The target was bacterial S-adenosylmethionine decarboxylase proenzyme.

Target sequence: MASSRPSEAASTAAPSTCRGHHLICELYGASRLDDEDHVADALRRAARACGATVLESRLHPFDENGGVTGVVLLAESHVTIHTWPEHGYAAVDLFMCGDCDPADGISTLKEVFSPETVQRATFERGRPAPSD

Starting binder sequence: GFEDLLDVNLGPQRMRVEADGEVLEIPFTTIRELFEKVEELRRQGHSSELLLAAQRFALNYRIHQAVERGKDIDEMLEYAIEDHPEIREIVFN

Predicted complex (target, then binder):
Amino acid sequence: MASSRPSEAASTAAPSTCRGHHLICELYGASRLDDEDHVADALRRAARACGATVLESRLHPFDENGGVTGVVLLAESHVTIHTWPEHGYAAVDLFMCGDCDPADGISTLKEVFSPETVQRATFERGRPAPSD
Amino acid sequence: GFEDLLDVNLGPQRMRVEADGEVLEIPFTTIRELFEKVEELRRQGHSSELLLAAQRFALNYRIHQAVERGKDIDEMLEYAIEDHPEIREIVFN
């Protein structure tokens, strides 16, 4: 067991060693969803709370409702958001690699958007298919 | 378009959804299979809130797959913008 470490431990550069951690979070009764600068800052804070490194962000405001769609690029992963201020609703997709845990961002999202309720789904790799 | 993502083999995946104190776990390999399983659960009499949540989260997963195809942040944003109205339809209609 312990003696098998050398070649594969050094292979931290091996392709596809990053196992994605994927959580999609819905915020209901949320506020400040029409403030593009606030949304950008909120996502960066949430990503950092998850342990991720933020590289860049791009947001698109919609004229008709003040809603925002945005992407935050992380080292080897990303976060997205869609907001509808007129409904108090936001959908946040937290996809992260390595030792980052997207669940750690939920407290930040609650703090920055003050939702009345939060719902979530997680996506993980299932069991391998049986070999024939 | 989004239709070309439905049959891509993603390997084994599992969606876990919580709503109304209930938990639903749905294994899938393609997005089409995920949508079909959510529709089948509707016929089995699961709560409408849990089913609506499963529908919304399945759509968001498809959007994630589309965004992930972007070769840079600008293309990723483009795909996310295209998906904005579809999320609205499912959540608010």

All structures and effects on binding were computed, and none was tested experimentally.

The first variant changed the binder's F to R at position 57, in helix 2, where the ring had rested against the target's I24, E26 and Q119 to A121. With this mutation present, the binder's hold was predicted to loosen greatly. No reliable pose emerged, perhaps because a charged group was poorly tolerated where a nonpolar ring had packed.

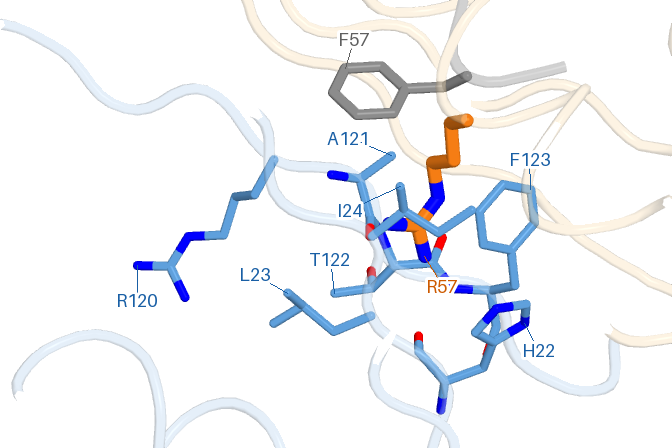
F to R at position 57 near the target's I24, R120 and A121, with the old side chain gray, the new one orange and target residues blue. Each close-up shows one of several predicted models, with close polar atoms joined by dashes; only those that persist from model to model count as bonds in the text.

The mutation F to K at position 28, in strand 2, replaced a contact with the target's F123. This variant was predicted to be strongly affinity-lowering. It too could not be placed with confidence, suggesting that lysine was a poor substitute for an aromatic partner to F123.

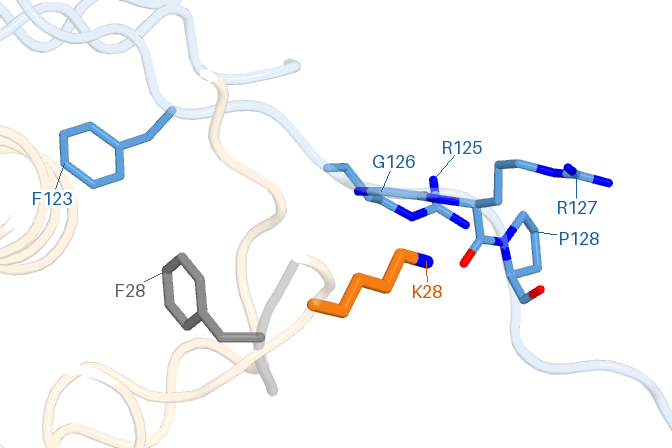
F to K at position 28, with the target's F123 and R125.

Four mutations came together: P to A at position 12, M to L at 15, I to L at 81 and I to T at 87. The original residues had touched, respectively, the target's G126, F123, H60 and F62, and H82 and W84. Were the binder to adopt all four, the expected result would be a large loss of binding. With no dependable pose, the cause could not be traced to any one.

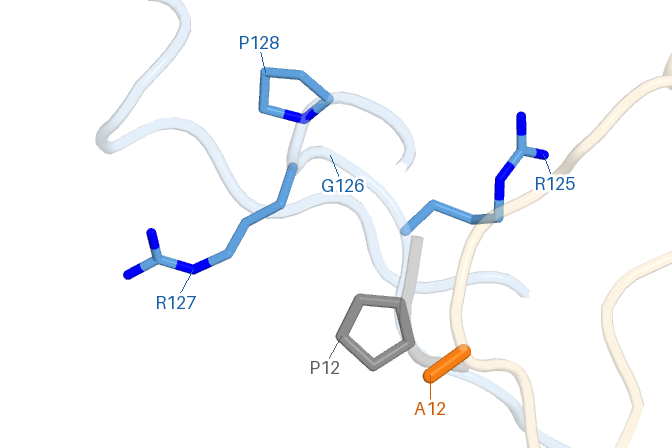
P to A at position 12, beside the target's G126.

In helix 3, I to Q at position 73 altered a residue lying against the target's E56, S57, R58 and V71. On its own, it appeared in the model to disfavor binding strongly. The glutamine made no lasting contact, the binder shifted, and its D74 lost a salt bridge to the target's R58. A nonpolar side chain probably anchored this end of the helix.

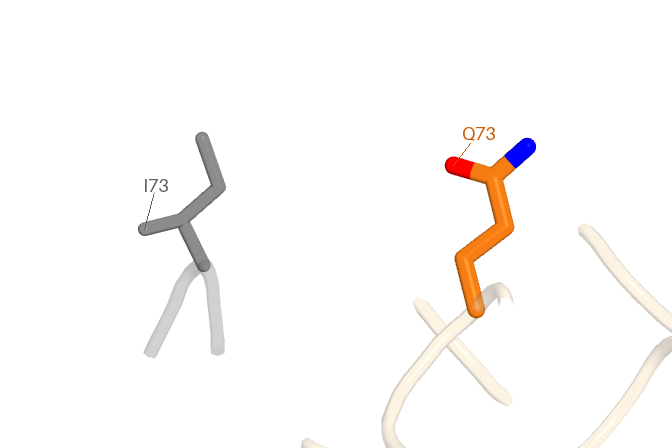
I to Q at position 73, with the earlier binder superposed on the variant's pose.

Next came Y to L at position 61, in helix 2, where tyrosine had met the target's H22 and F123. The variant was predicted to be a worse binder than the incumbent, still the starting design. Leucine retained only F123, presumably lacking the reach to span both rings.

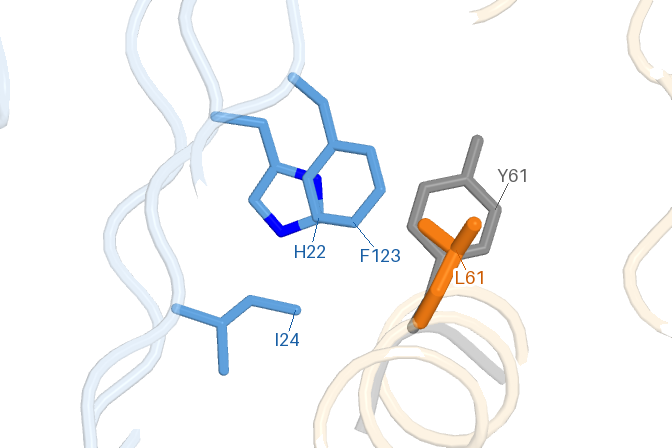
Y to L at position 61, with the target's H22, I24 and F123.

Another variant combined R to A at position 14, E to L at 68, L to Y at 77 and R to E at 88. Residue 14 had paired with the backbone of the target's E124, 68 had touched H78, 77 had covered R58, H60 and T69 to V71, and 88 had met W84. With these mutations, the modeled hold weakened sharply. The backbone pairing survived, but residue 68 only grazed H78, 77 moved to W84, and 88 disengaged. Disturbed packing along helix 3 was a plausible cause, though no mutation was isolated.

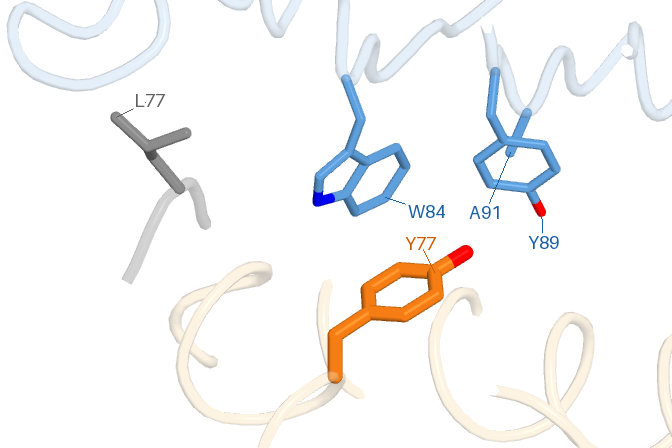
L to Y at position 77, with the target's W84, Y89 and A91.

The mutation P to V at position 12 affected a loop residue that had both packed against the target's G126 and hydrogen-bonded to its backbone. It was predicted to be affinity-preserving. Valine kept only the hydrogen bond, suggesting that the proline ring contributed little.

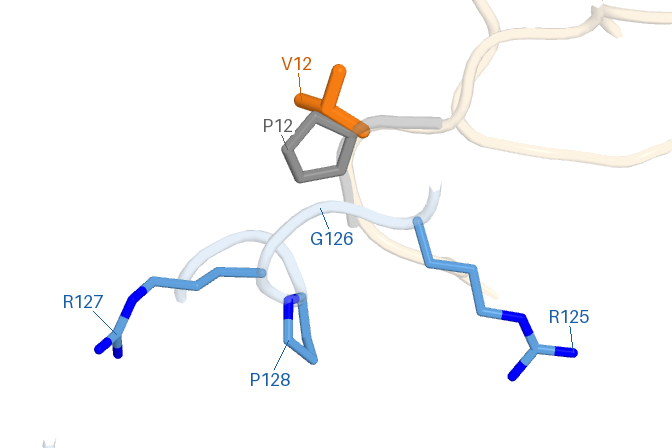
P to V at position 12, beside the target's G126.

The next variant carried R to N at position 14, F to Y at 57, E to Q at 68 and A to R at 80. The first three sites had contacted the target's E124, the patch around I24 and A121, and H78, while the alanine had skimmed T69, V71 and H82. Adopting the set was expected to cause a large loss of binding. The pose moved, bringing the binder's Y57 onto the target's F123 and its R80 onto F62 and W84. Arginine may have been too bulky for the alanine's place, but its effect could not be separated.

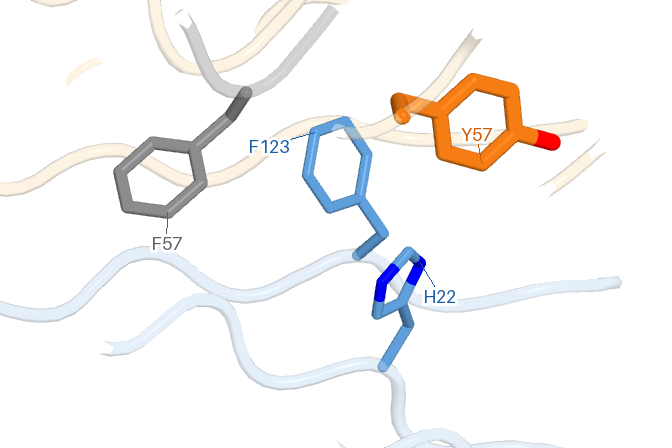
F to Y at position 57, with the target's H22 and F123.

In helix 2, H to Y at position 64 replaced a residue that had packed against the target's H22, D93 and F95 and hydrogen-bonded to H78 and D93. Taken alone, it was computed to favor binding, and the variant became the incumbent. Tyrosine lay against the target's I24 and D93, while the binder's Y61 gained packing with I24 and a hydrogen bond to R125. These gains may have outweighed the lost histidine bonds.

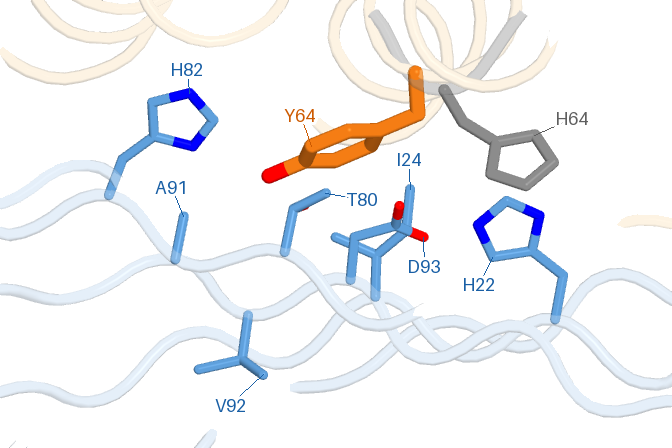
H to Y at position 64, with the target's H22, I24 and D93.

The mutation R to F at position 56, in the same helix, removed a salt bridge to the target's E26 and a hydrogen bond to Q119. The variant was predicted to bind far worse than the incumbent. The ring settled on the target's H82, Y89 and A91 in a shifted pose, and the binder's F57 lost much of its patch. Charge pairing had probably helped to position the helix.

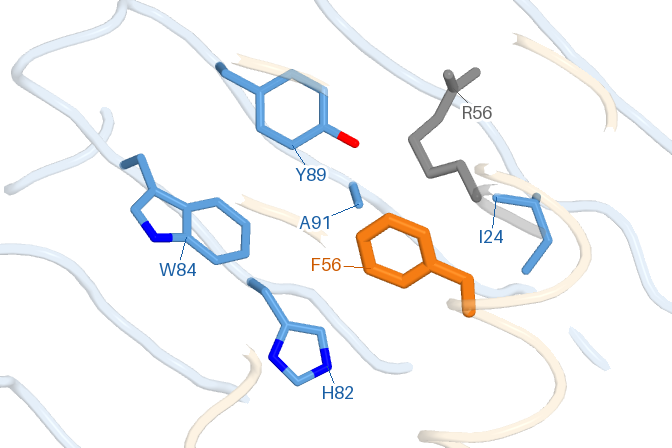
R to F at position 56, with the target's H82, Y89 and A91.

A further variant joined E to R at position 22, R to L at 62, Y to Q at 64 and I to L at 81. The first two sites had lacked stable target contacts, whereas 64 had touched the target's I24 and D93, and 81 its H60 and F62. With all four present, the predicted hold loosened greatly. The binder shifted, and although Q64 hydrogen-bonded to the target's H78 and D93, L81 came away. Isoleucine's shape may have mattered there, but this mutation was never tested alone.

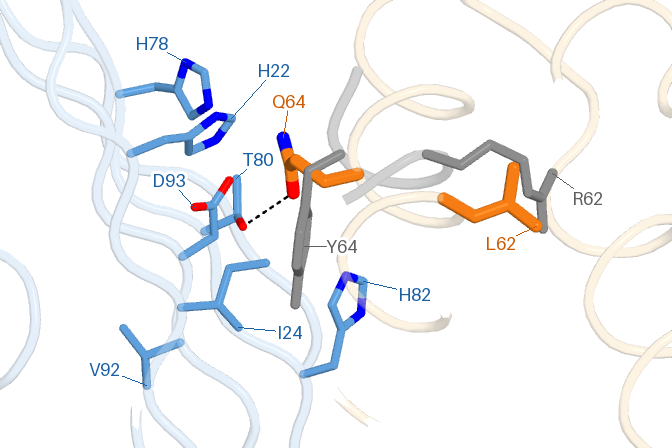
Y to Q at position 64 and R to L at 62, with the target's H22, H78 and D93.

Then came R to Y at position 14, E to K at 25, F to M at 57 and Y to M at 64. Residue 25 had made no regular target contact, 14 had paired with the target's E124, and both aromatic residues had packed around I24. The model classed this variant as affinity-lowering. The binder's M57 kept the phenylalanine's partners and M64 met the target's H22, H78 and D93, but the gains made earlier by the binder's Y61 disappeared, which may have contributed.

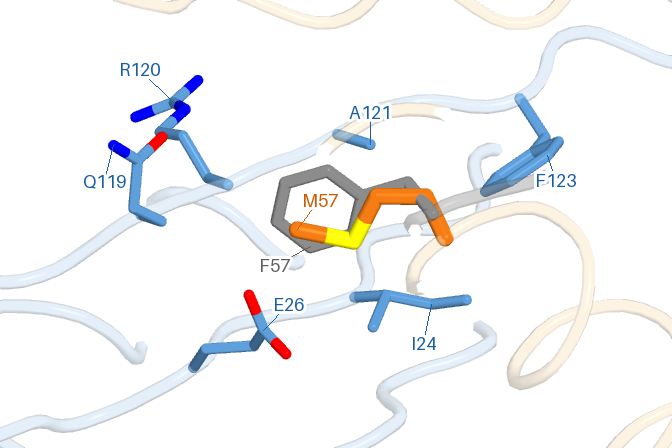
F to M at position 57, with the target's I24, E26 and A121.

The mutation Y to Q at position 64 was then made alone, again replacing the ring that lay against the target's I24 and D93. The expected result was improved binding, and this variant became the incumbent. In a shifted pose, glutamine hydrogen-bonded to the target's H78 and the backbone of E76 and packed against H78 and F95, while the binder's F57 left I24 and E26. The flexible amide plausibly suited these polar partners. The earlier loss in a variant containing Q64 therefore seemed to depend on its companion mutations.

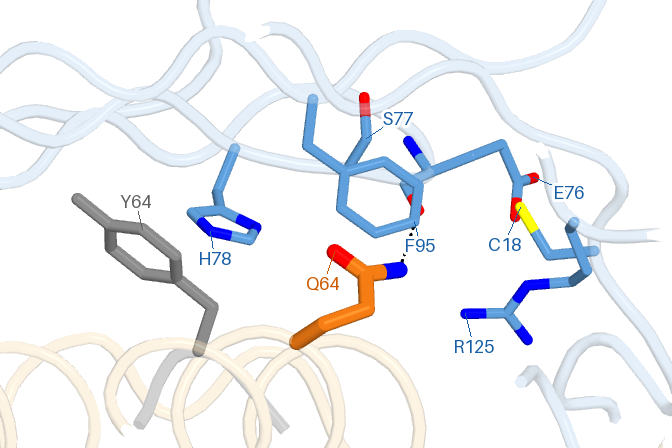
Y to Q at position 64, with the target's E76, H78 and F95.

To this design were added E to Y at position 49, N to S at 60, M to I at 76 and D to A at 83. Residue 49 had touched the target's Q119, 60 had met H22 and hydrogen-bonded to H78 and D93, 76 had covered V71, L73 and H78, and 83 had brushed H82. Together, they appeared in the model to favor binding, and all were carried forward. Y49 hydrogen-bonded to the target's E26 and packed against it and Q119 to A121. I76 kept the target's V71 and L73, while S60 and A83 made only faint contact. Tyrosine's broader coverage was a likely contributor, though it was not isolated.

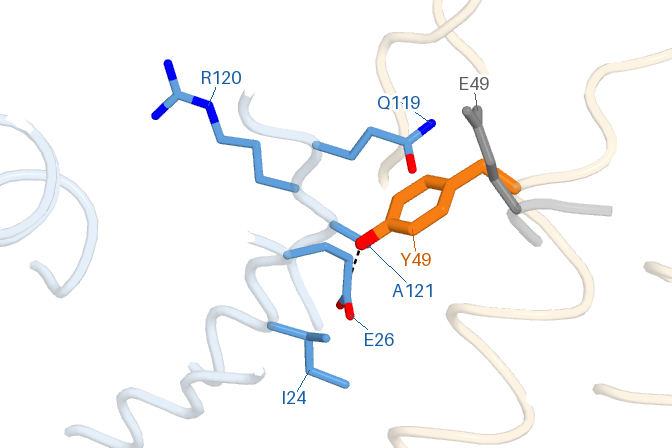
E to Y at position 49, with the target's E26, Q119, R120 and A121.

The mutation I to V at position 76 shortened a side chain resting on the target's V71 and L73. The variant was predicted to bind about as well as the incumbent, which was retained. Valine lost L73, but the binder's L77 and I81 reached the target's T69, possibly compensating.

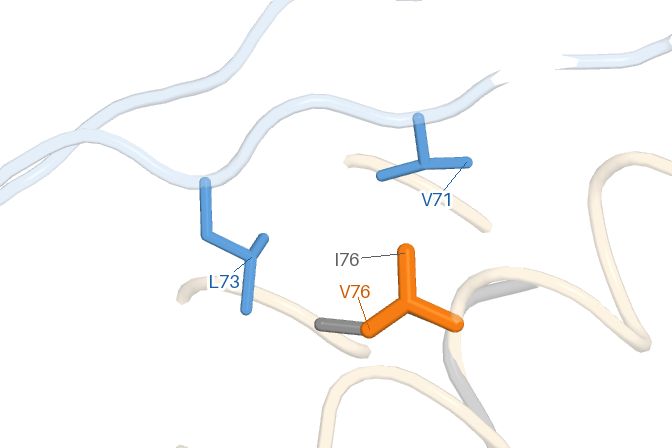
I to V at position 76, with the target's V71 and L73.

Another combination comprised V to I at position 17, V to W at 67, E to G at 68 and D to Y at 74. The valines had touched the target's A121 and its L73 and H78, respectively, and the acidic residues had formed salt bridges with R125 and R58. With these mutations, the modeled hold stayed about level, and the incumbent stood. Both bridges went, but I17 kept its contact, W67 covered the target's E76 to H78, and Y74 packed against and hydrogen-bonded to R58. Gains and losses may have balanced.

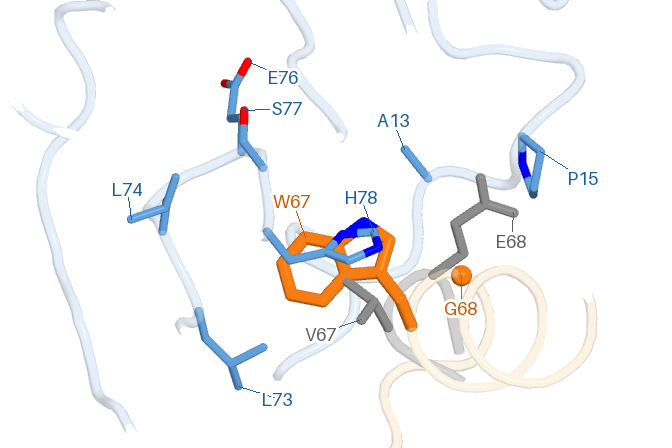
V to W at position 67 and E to G at 68, with the target's E76, S77 and H78.

The mutation I to V at position 73 trimmed a residue touching the target's E56, S57, R58 and L73. It was computed to be affinity-preserving and was not adopted. Valine kept all but S57. Given the earlier result with glutamine, nonpolar character probably mattered more than exact size.

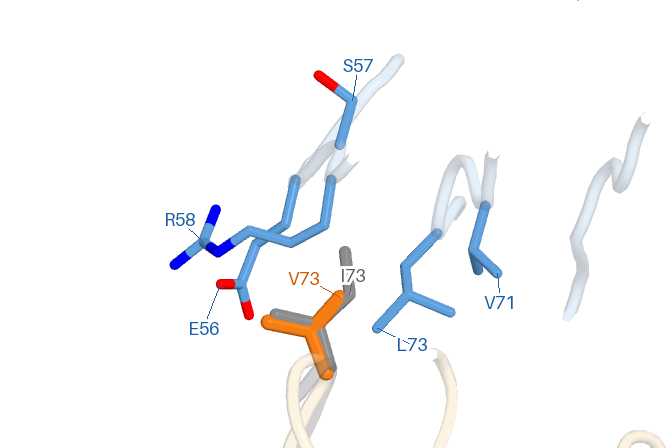
I to V at position 73, with the target's E56, R58 and L73.

The best design overall thus carried Y49, S60, Q64, I76 and A83, and was predicted to bind far better than the starting design.

Final binder sequence: GFEDLLDVNLGPQRMRVEADGEVLEIPFTTIRELFEKVEELRRQGHSSYLLLAAQRFALSYRIQQAVERGKDIDEILEYAIEAHPEIREIVFN

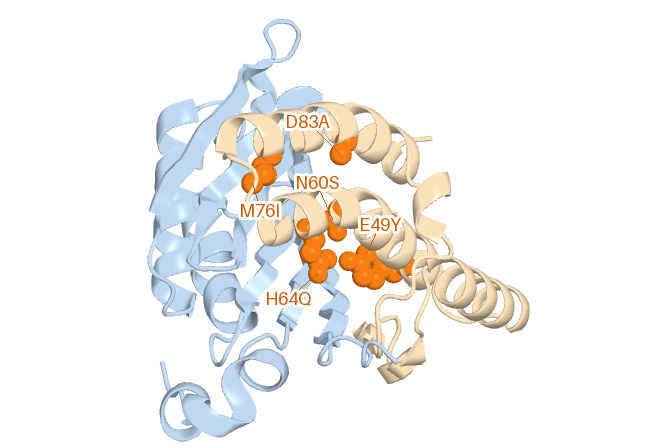
The final complex, with the target pale blue, the binder pale orange and side chains differing from the start shown as orange spheres.

The predictions favored a binder whose backbone at positions 12, 14 and 16 paired with the target's G126, E124 and T122, with phenylalanines at 28 and 57 against F123. In helix 2, they favored arginine at 56 for the target's E26 and D93, tyrosine over leucine at 61, and glutamine at 64 beside H78 and F95. Tyrosine at 49 was favored as part of a group. Helix 3 was best served by branched nonpolar residues at 73 and 76, where isoleucine or valine sufficed. Its L77, I81, H84, I87 and F92 lined the target's surface from R58 to Y89, although their individual contributions were not established. The predictions argued against positive charge at 28 or 57, glutamine at 73, and trading the arginine at 56 for a nonpolar ring.